Target, the RNase III domain of Ribonuclease 3 from Chloroflexus aurantiacus: LAELERAIGITFRDRTLLQTAFMHRSLFNEQPHLLNHLTDNERLEFLGDSVLHFVTTTWLFETFPDQDEATLTNWRAALVSTKGLAECAAQFNLGQYAYLSRGEDNPGGRSRQKLLADLFEALVGAIYLDQG

Starting nanobody: EVKLVESGGGLVQPGGSLRLSCAASGFIFFFAAMGWYRQTPGKQRDLVADIFLEEPLKYGDSVKGRFTISRDNTKNTVYLQMNSLKPEDTAVYYCAAKGGLFGYGDYWGQGTQVTVSS

Backbone model:
Amino acid sequence: LAELERAIGITFRDRTLLQTAFMHRSLFNEQPHLLNHLTDNERLEFLGDSVLHFVTTTWLFETFPDQDEATLTNWRAALVSTKGLAECAAQFNLGQYAYLSRGEDNPGGRSRQKLLADLFEALVGAIYLDQG
Amino acid sequence: EVKLVESGGGLVQPGGSLRLSCAASGFIFFFAAMGWYRQTPGKQRDLVADIFLEEPLKYGDSVKGRFTISRDNTKNTVYLQMNSLKPEDTAVYYCAAKGGLFGYGDYWGQGTQVTVSS
């Protein structure tokens, strides 16, 4: 995870948040007793989705002042789509840090678009909580 | 560190074609607006073409119909296909990235020379 912090240029104050972002639900479905000490990333994903929409909206508004609202709405949808977020996650190799069940950890599983997008949203949620 | 590296320039006869490439690194390419600009000595840099999310946004009036901007997000590369080249297209061509979603600012490559002469 230190490699990831260097790659994204952020040093977490609470590294538990960073670790939680990579705890896929499938791990806990396979091993429910891990919930005694760990938490899956779904709540971080929920938060990160909202943070991404806001940050993306702000960036589009400031960057493209000549574009109408309909265009900006369409571009925001593309940027925060499963495909768009998966491409971002792949550039940081986020799939390699995921904690998955054995069934999910199959050839190609760490590269699935939905997994990668969810990891990116969870990571954004963790960054927001740790950094503001 | 953000890097933009242009290639593909050179000497070409009028009516010829060139394809410029710009390899990008150090930022999230998918979220960046990318563009090509050109500059002749003593003049300001002029927009040639820009692109966002694989959608060309604007072409300079003098290059419409002759130049095509495109990008390949899997290779972090933006391209400029230049057809029907004229002596007036002679310039240094610069790749540029407008700041991405995560605050990367405006960045420029070192430029590649395109010379169109008989």

The site is a largely helical surface of the target, mixing aromatic residues (W59, F64, W75, F92, F120), aliphatic ones such as L79, and polar ones such as E87 and Q91. Numbering runs sequentially along each chain, not by an antibody scheme. Every structure and outcome here is computed, and none has been checked by experiment.

## Mutant 1

F27Q+F31G+L53I+E55F is predicted to be affinity-neutral, faring as poorly as the starting design, our initial baseline. Neither sequence docks convincingly, so contacts cannot explain these CDR1 and CDR2 replacements, and they are dropped.

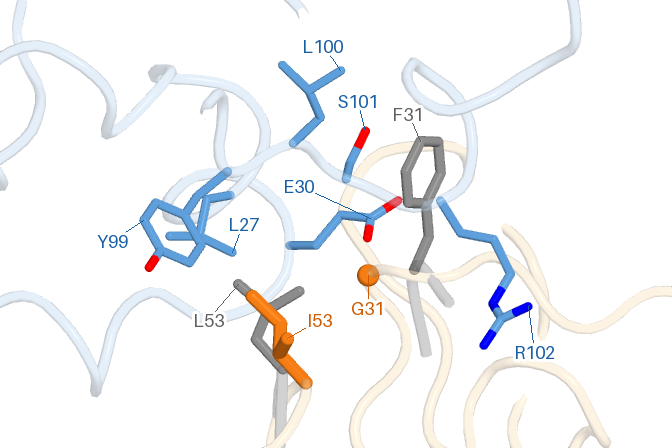
F31G+L53I near target L27, E30 and Y99 to R102, with the old binder laid onto the new pose, old side chains gray, new ones orange and target residues blue. Throughout, dashed lines are the polar contacts of just the one model drawn; only those that persist from model to model count as bonds in the text.

## Mutant 2

Against the baseline, G100A+G103P computes as roughly equivalent. Both replacements should restrict the CDR3 backbone, but the binder's placement remains uncertain and the baseline stands.

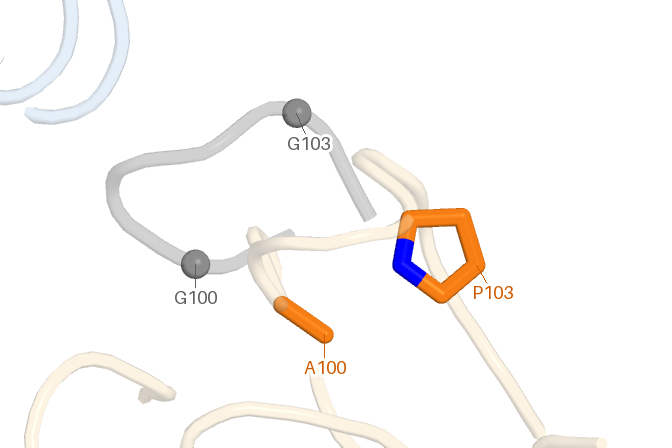
G100A+G103P, with the old binder laid onto the new pose and no target residue near enough to draw.

## Mutant 3

The predicted effect of F29Q+L101T on binding is neutral. Making one position in CDR1 and one in CDR3 more polar leaves the design as poor as the baseline, still without a dependable placement.

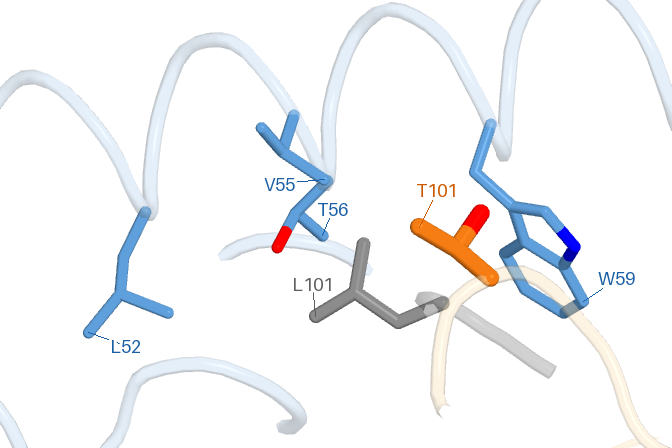
L101T beside target L52, V55, T56 and W59.

## Mutant 4

The G99A+G100A mutant is expected to bind far better, and becomes the baseline. The binder now takes a defined position, with both new CDR3 residues at target W59: A99 hydrogen-bonds to it through the backbone, and A100 rests against it.

Alanine is less flexible than glycine and adds a methyl group, so the pair plausibly steadies the loop against the indole ring. G100A brings no gain in mutant 2, suggesting that A99 is needed or that P103 interferes there.

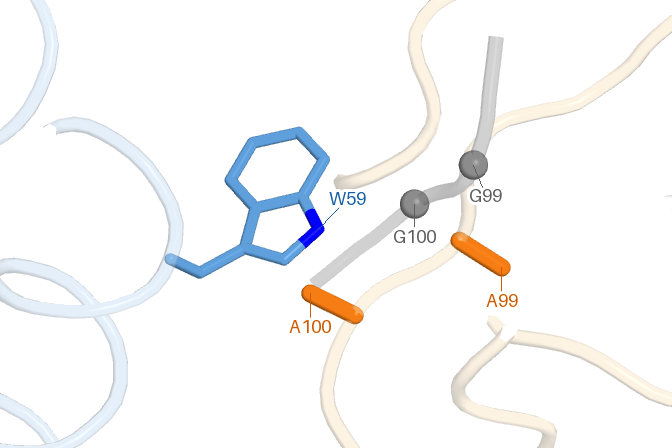
G99A+G100A beside target W59.

## Mutant 5

F30R+L53G+G103A+Y104R is modelled as affinity-reducing, and is discarded. Binder R30 and R104 form salt bridges with target E87 and E62, respectively. However, position 30 leaves target L79 and C88, and glycine at 53 in CDR2 gives up target W75 and L79. The charge pairs apparently cannot repay the lost nonpolar contact.

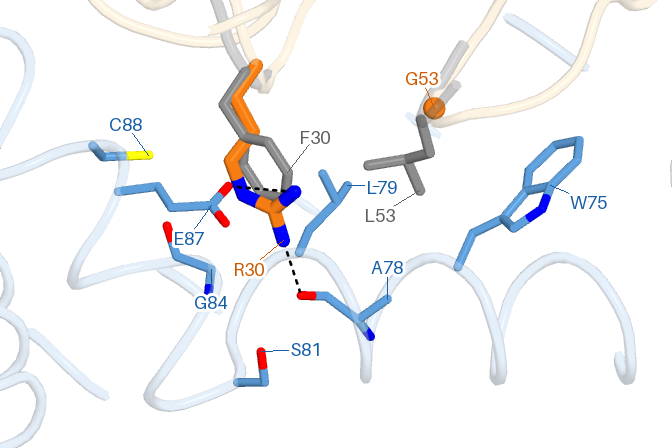
F30R+L53G near target W75, L79, E87 and C88.

## Mutant 6

Compared with the baseline, F30S+F31I+L57I+G103A computes as worse. Binder I31 and I57 keep their predecessors' partners, while S30 trades the patch around target L79 and C88 for a hydrogen bond to Q91. Binder F27 loses its own backbone bond to Q91, and L101 and F102 shed some contact. Serine may be too small and polar here, though it is not tested alone.

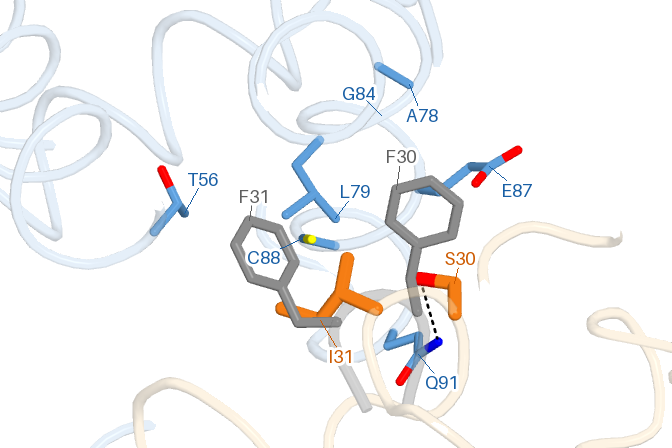
F30S+F31I near target T56, L79, C88 and Q91.

## Mutant 7

The computed effect of I28P+A33L+G103R is about neutral, so the baseline stays. Binder R103 reaches the backbone of target R6 and A7, where glycine has no lasting partner, and L33 keeps target F64. In CDR1, P28 holds target F92 but loses C88 and F120. Gains and losses may cancel.

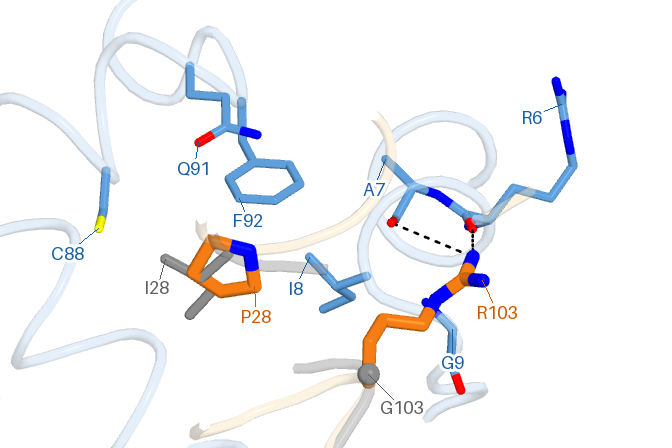
I28P+G103R near target R6 to G9, C88 and F92.

## Mutant 8

The F29S+F31S mutant is predicted to bind far worse. In the baseline, binder F31 lies against target L79 and C88, and the F29 backbone bonds to target Q91. The serines only graze the surface, the binder shifts, and its F27 also loses the bond to Q91. The rings probably supply nonpolar bulk and help hold CDR1 in place.

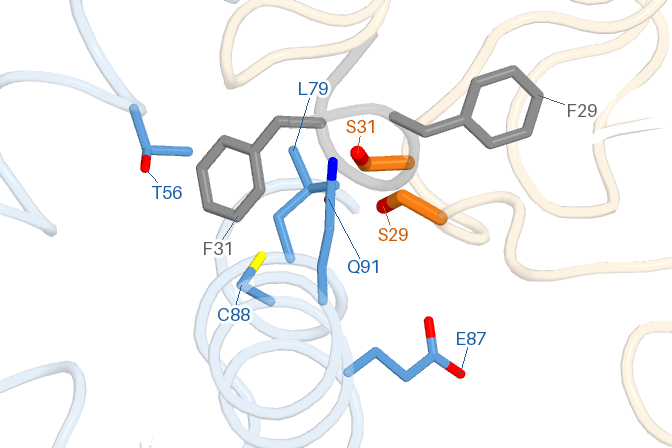
F29S+F31S near target L79, E87, C88 and Q91.

## Mutant 9

F52L+E54D+G103R is modelled as affinity-neutral, and is not kept. Leucine at binder position 52 retains target W59, F64 and W75 while giving up L60 and L79, so an aliphatic side chain seems adequate for this aromatic cluster. Position 54 has no lasting partner either way, and R103 merely brushes the target this time.

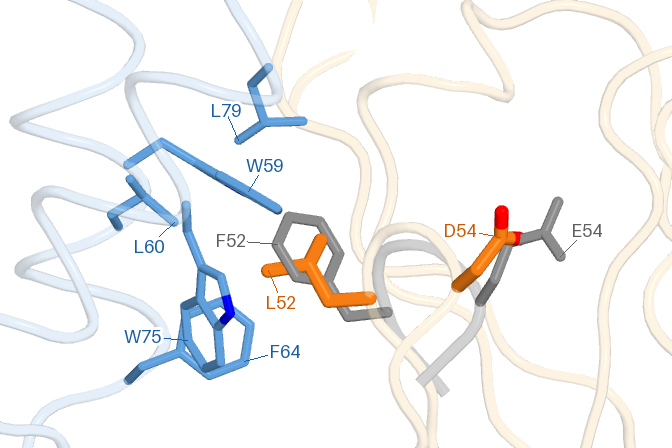
F52L+E54D near target W59, L60, F64, W75 and L79.

## Mutant 10

Set against the baseline, I28P+F30L+A33L+F52L computes as better, and is carried forward. Binder L30 keeps target L79, G84 and C88 but no longer meets the charged E87. Binder L33 adds target W59 to F64, while P28 and L52 cover less than their predecessors. Nearby, binder F31 gains target V80 and L85.

Smaller neighbours may let F31 seat more fully. Only F30L is absent from the neutral mutants 7 and 9, but the combination could equally be responsible.

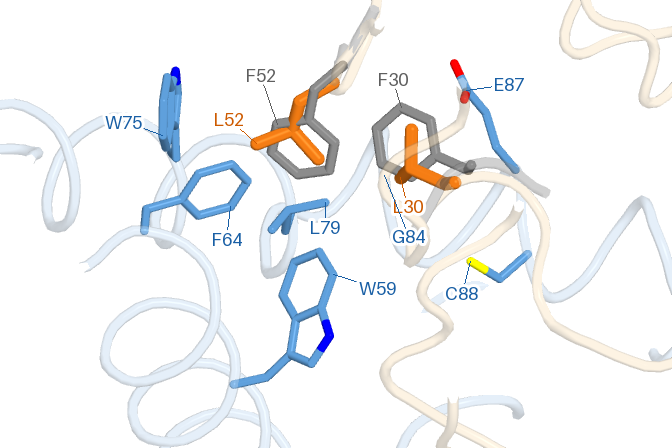
F30L+F52L near target W59, F64, W75, L79 and C88.

## Mutant 11

The predicted effect of M34V+G103R+Y104P is an improvement, giving a new baseline. Binder R103 hydrogen-bonds to the backbone of target R6 and A7, a job suited to arginine's long reach. P104 gives up tyrosine's contacts with target W59 and E62, and position 34 stays off the interface.

Since G103R also appears in neutral mutants, context seems to matter. Proline may shape CDR3 favorably, which contacts alone cannot show.

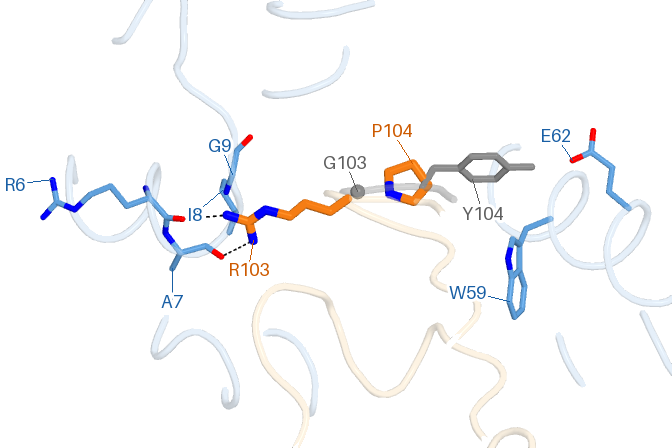
G103R+Y104P near target R6 to G9, W59 and E62.

## Mutant 12

The L30F+L52F mutant is expected to bind worse. The restored rings touch more of the target, adding E87 from position 30 and L60 and L79 from position 52. Yet binder F31 loses target T56 and V80, and binder L33 loses W59. Larger side chains may be keeping their neighbours from settling, and the leucines stay.

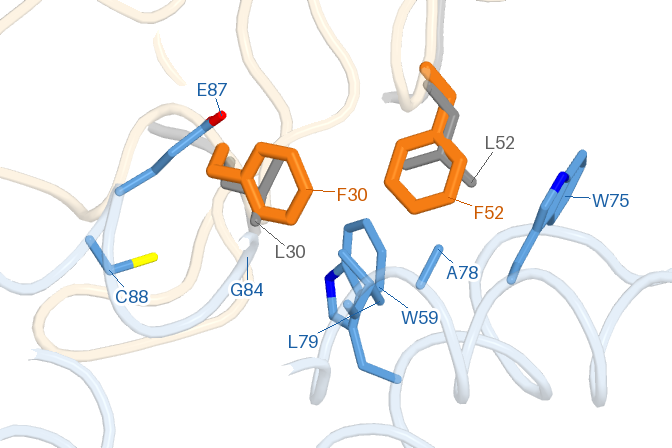
L30F+L52F near target W59, W75, L79, E87 and C88.

## Mutant 13

L33A+V34M+E54D+R103K is predicted to be affinity-neutral, leaving the baseline unchanged. Binder K103 bonds to the backbone of target G9 instead of R6 and A7, and A33 keeps target W59 but loses F64. Positions 34 and 54 remain without stable partners. Lysine appears a workable alternative donor at this edge.

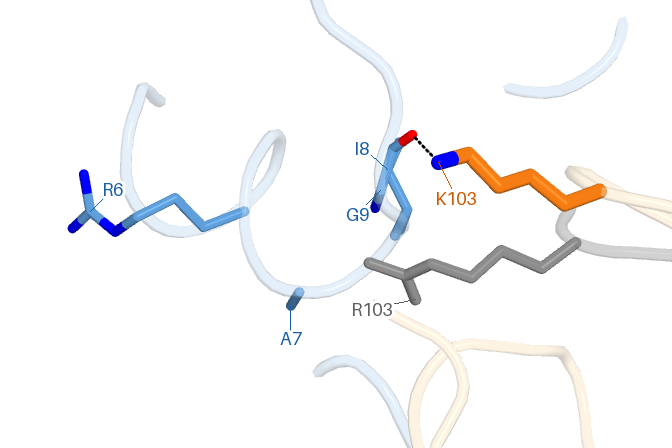
R103K beside target R6, A7, I8 and G9.

## Mutant 14

Relative to the baseline, G26Y+F27L+L30N computes as far worse. Binder Y26 settles against target A7, and N30 hydrogen-bonds to target E87 and Q91 while leaving L79 and G84. The backbone bonds from binder positions 27 and 29 to Q91 disappear. Asparagine may compete for Q91, or losing the ring at 27 may reshape CDR1.

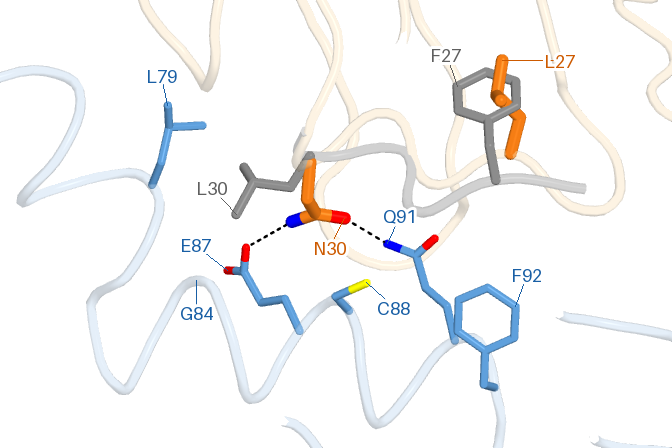
F27L+L30N near target L79, E87, C88, Q91 and F92.

## Mutant 15

The modelled effect of P28I+L30F+R103P on binding is a large reduction. Binder P103 cannot donate hydrogen bonds, and only skims target I8 in place of arginine's links to R6 and A7. Binder I28 adds target C88 and F30 keeps leucine's partners, yet CDR1 again loses its backbone bonds to Q91. Either loop could account for the drop.

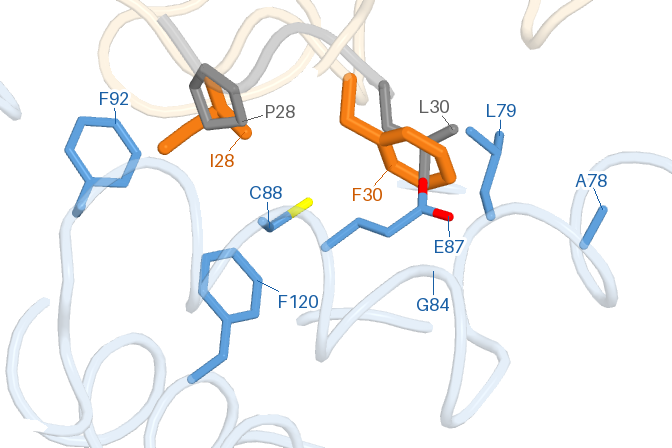
P28I+L30F near target L79, C88, F92 and F120.

## Mutant 16

The P28L+A99G+A100S mutant is predicted to bind far worse. Local contacts explain little: binder L28 adds target C88 and F120, S100 still meets target W59, and G99 even gains a backbone bond to it. Further along CDR3, F102 trades target I8 and F92 for I10 and V124, and R103 loses target R6. Together with mutant 4, this suggests the alanines act mainly through loop shape, although P28L may contribute.

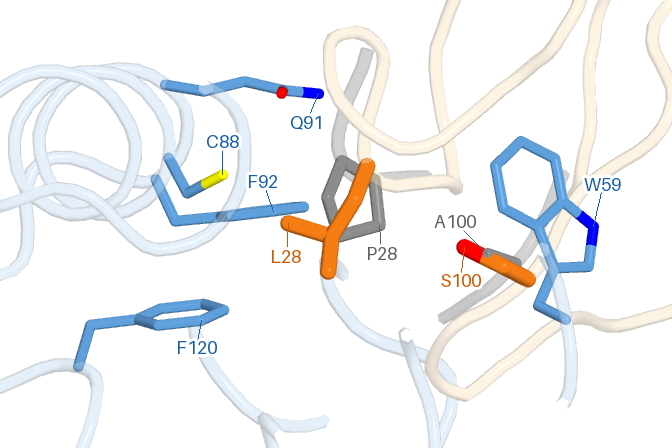
P28L+A100S near target W59, C88, F92 and F120.

## The resulting design

The best design is mutant 11, predicted to bind far better than the start and to form a well-defined interface. It carries I28P+F30L+A33L+M34V+F52L+G99A+G100A+G103R+Y104P.

Its sequence: EVKLVESGGGLVQPGGSLRLSCAASGFPFLFALVGWYRQTPGKQRDLVADILLEEPLKYGDSVKGRFTISRDNTKNTVYLQMNSLKPEDTAVYYCAAKAALFRPGDYWGQGTQVTVSS

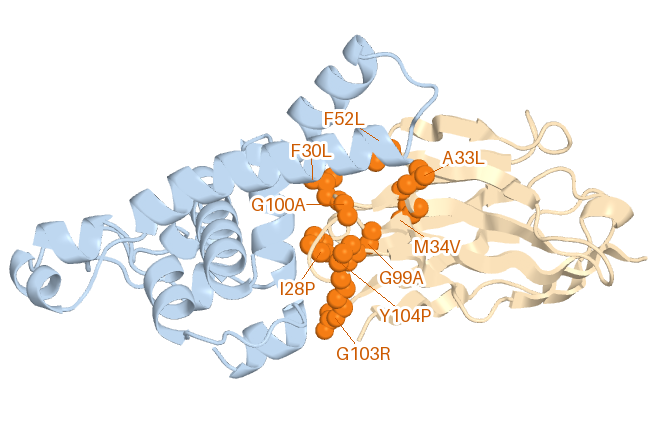
The whole final complex, with the target pale blue, the binder pale orange and side chains that differ from the start as orange spheres.

The predictions favor a broad, closely fitted nonpolar face. In CDR1, that means leucine at 30 and phenylalanine at 31 over target L79 and C88, with P28 against target F92 and the backbone at 27 and 29 bonded to target Q91. Binder leucines 33, 52, 53 and 57 together cover target W59, F64 and W75, though alanine seems tolerable at 33.

In CDR3, they favor alanines at 99 and 100 beside target W59, hydrophobic L101 and F102 around target F120, and a long donor, arginine or lysine, at 103 reaching the target backbone between R6 and G9, followed by proline at 104.

They disfavor polar residues at 30, serines at 29 and 31, restoring phenylalanine at both 30 and 52, and giving up the alanine pair. These preferences all come from combined replacements, but one pattern recurs: added contacts bring no predicted gain in any mutant that loses a CDR1 backbone bond to target Q91.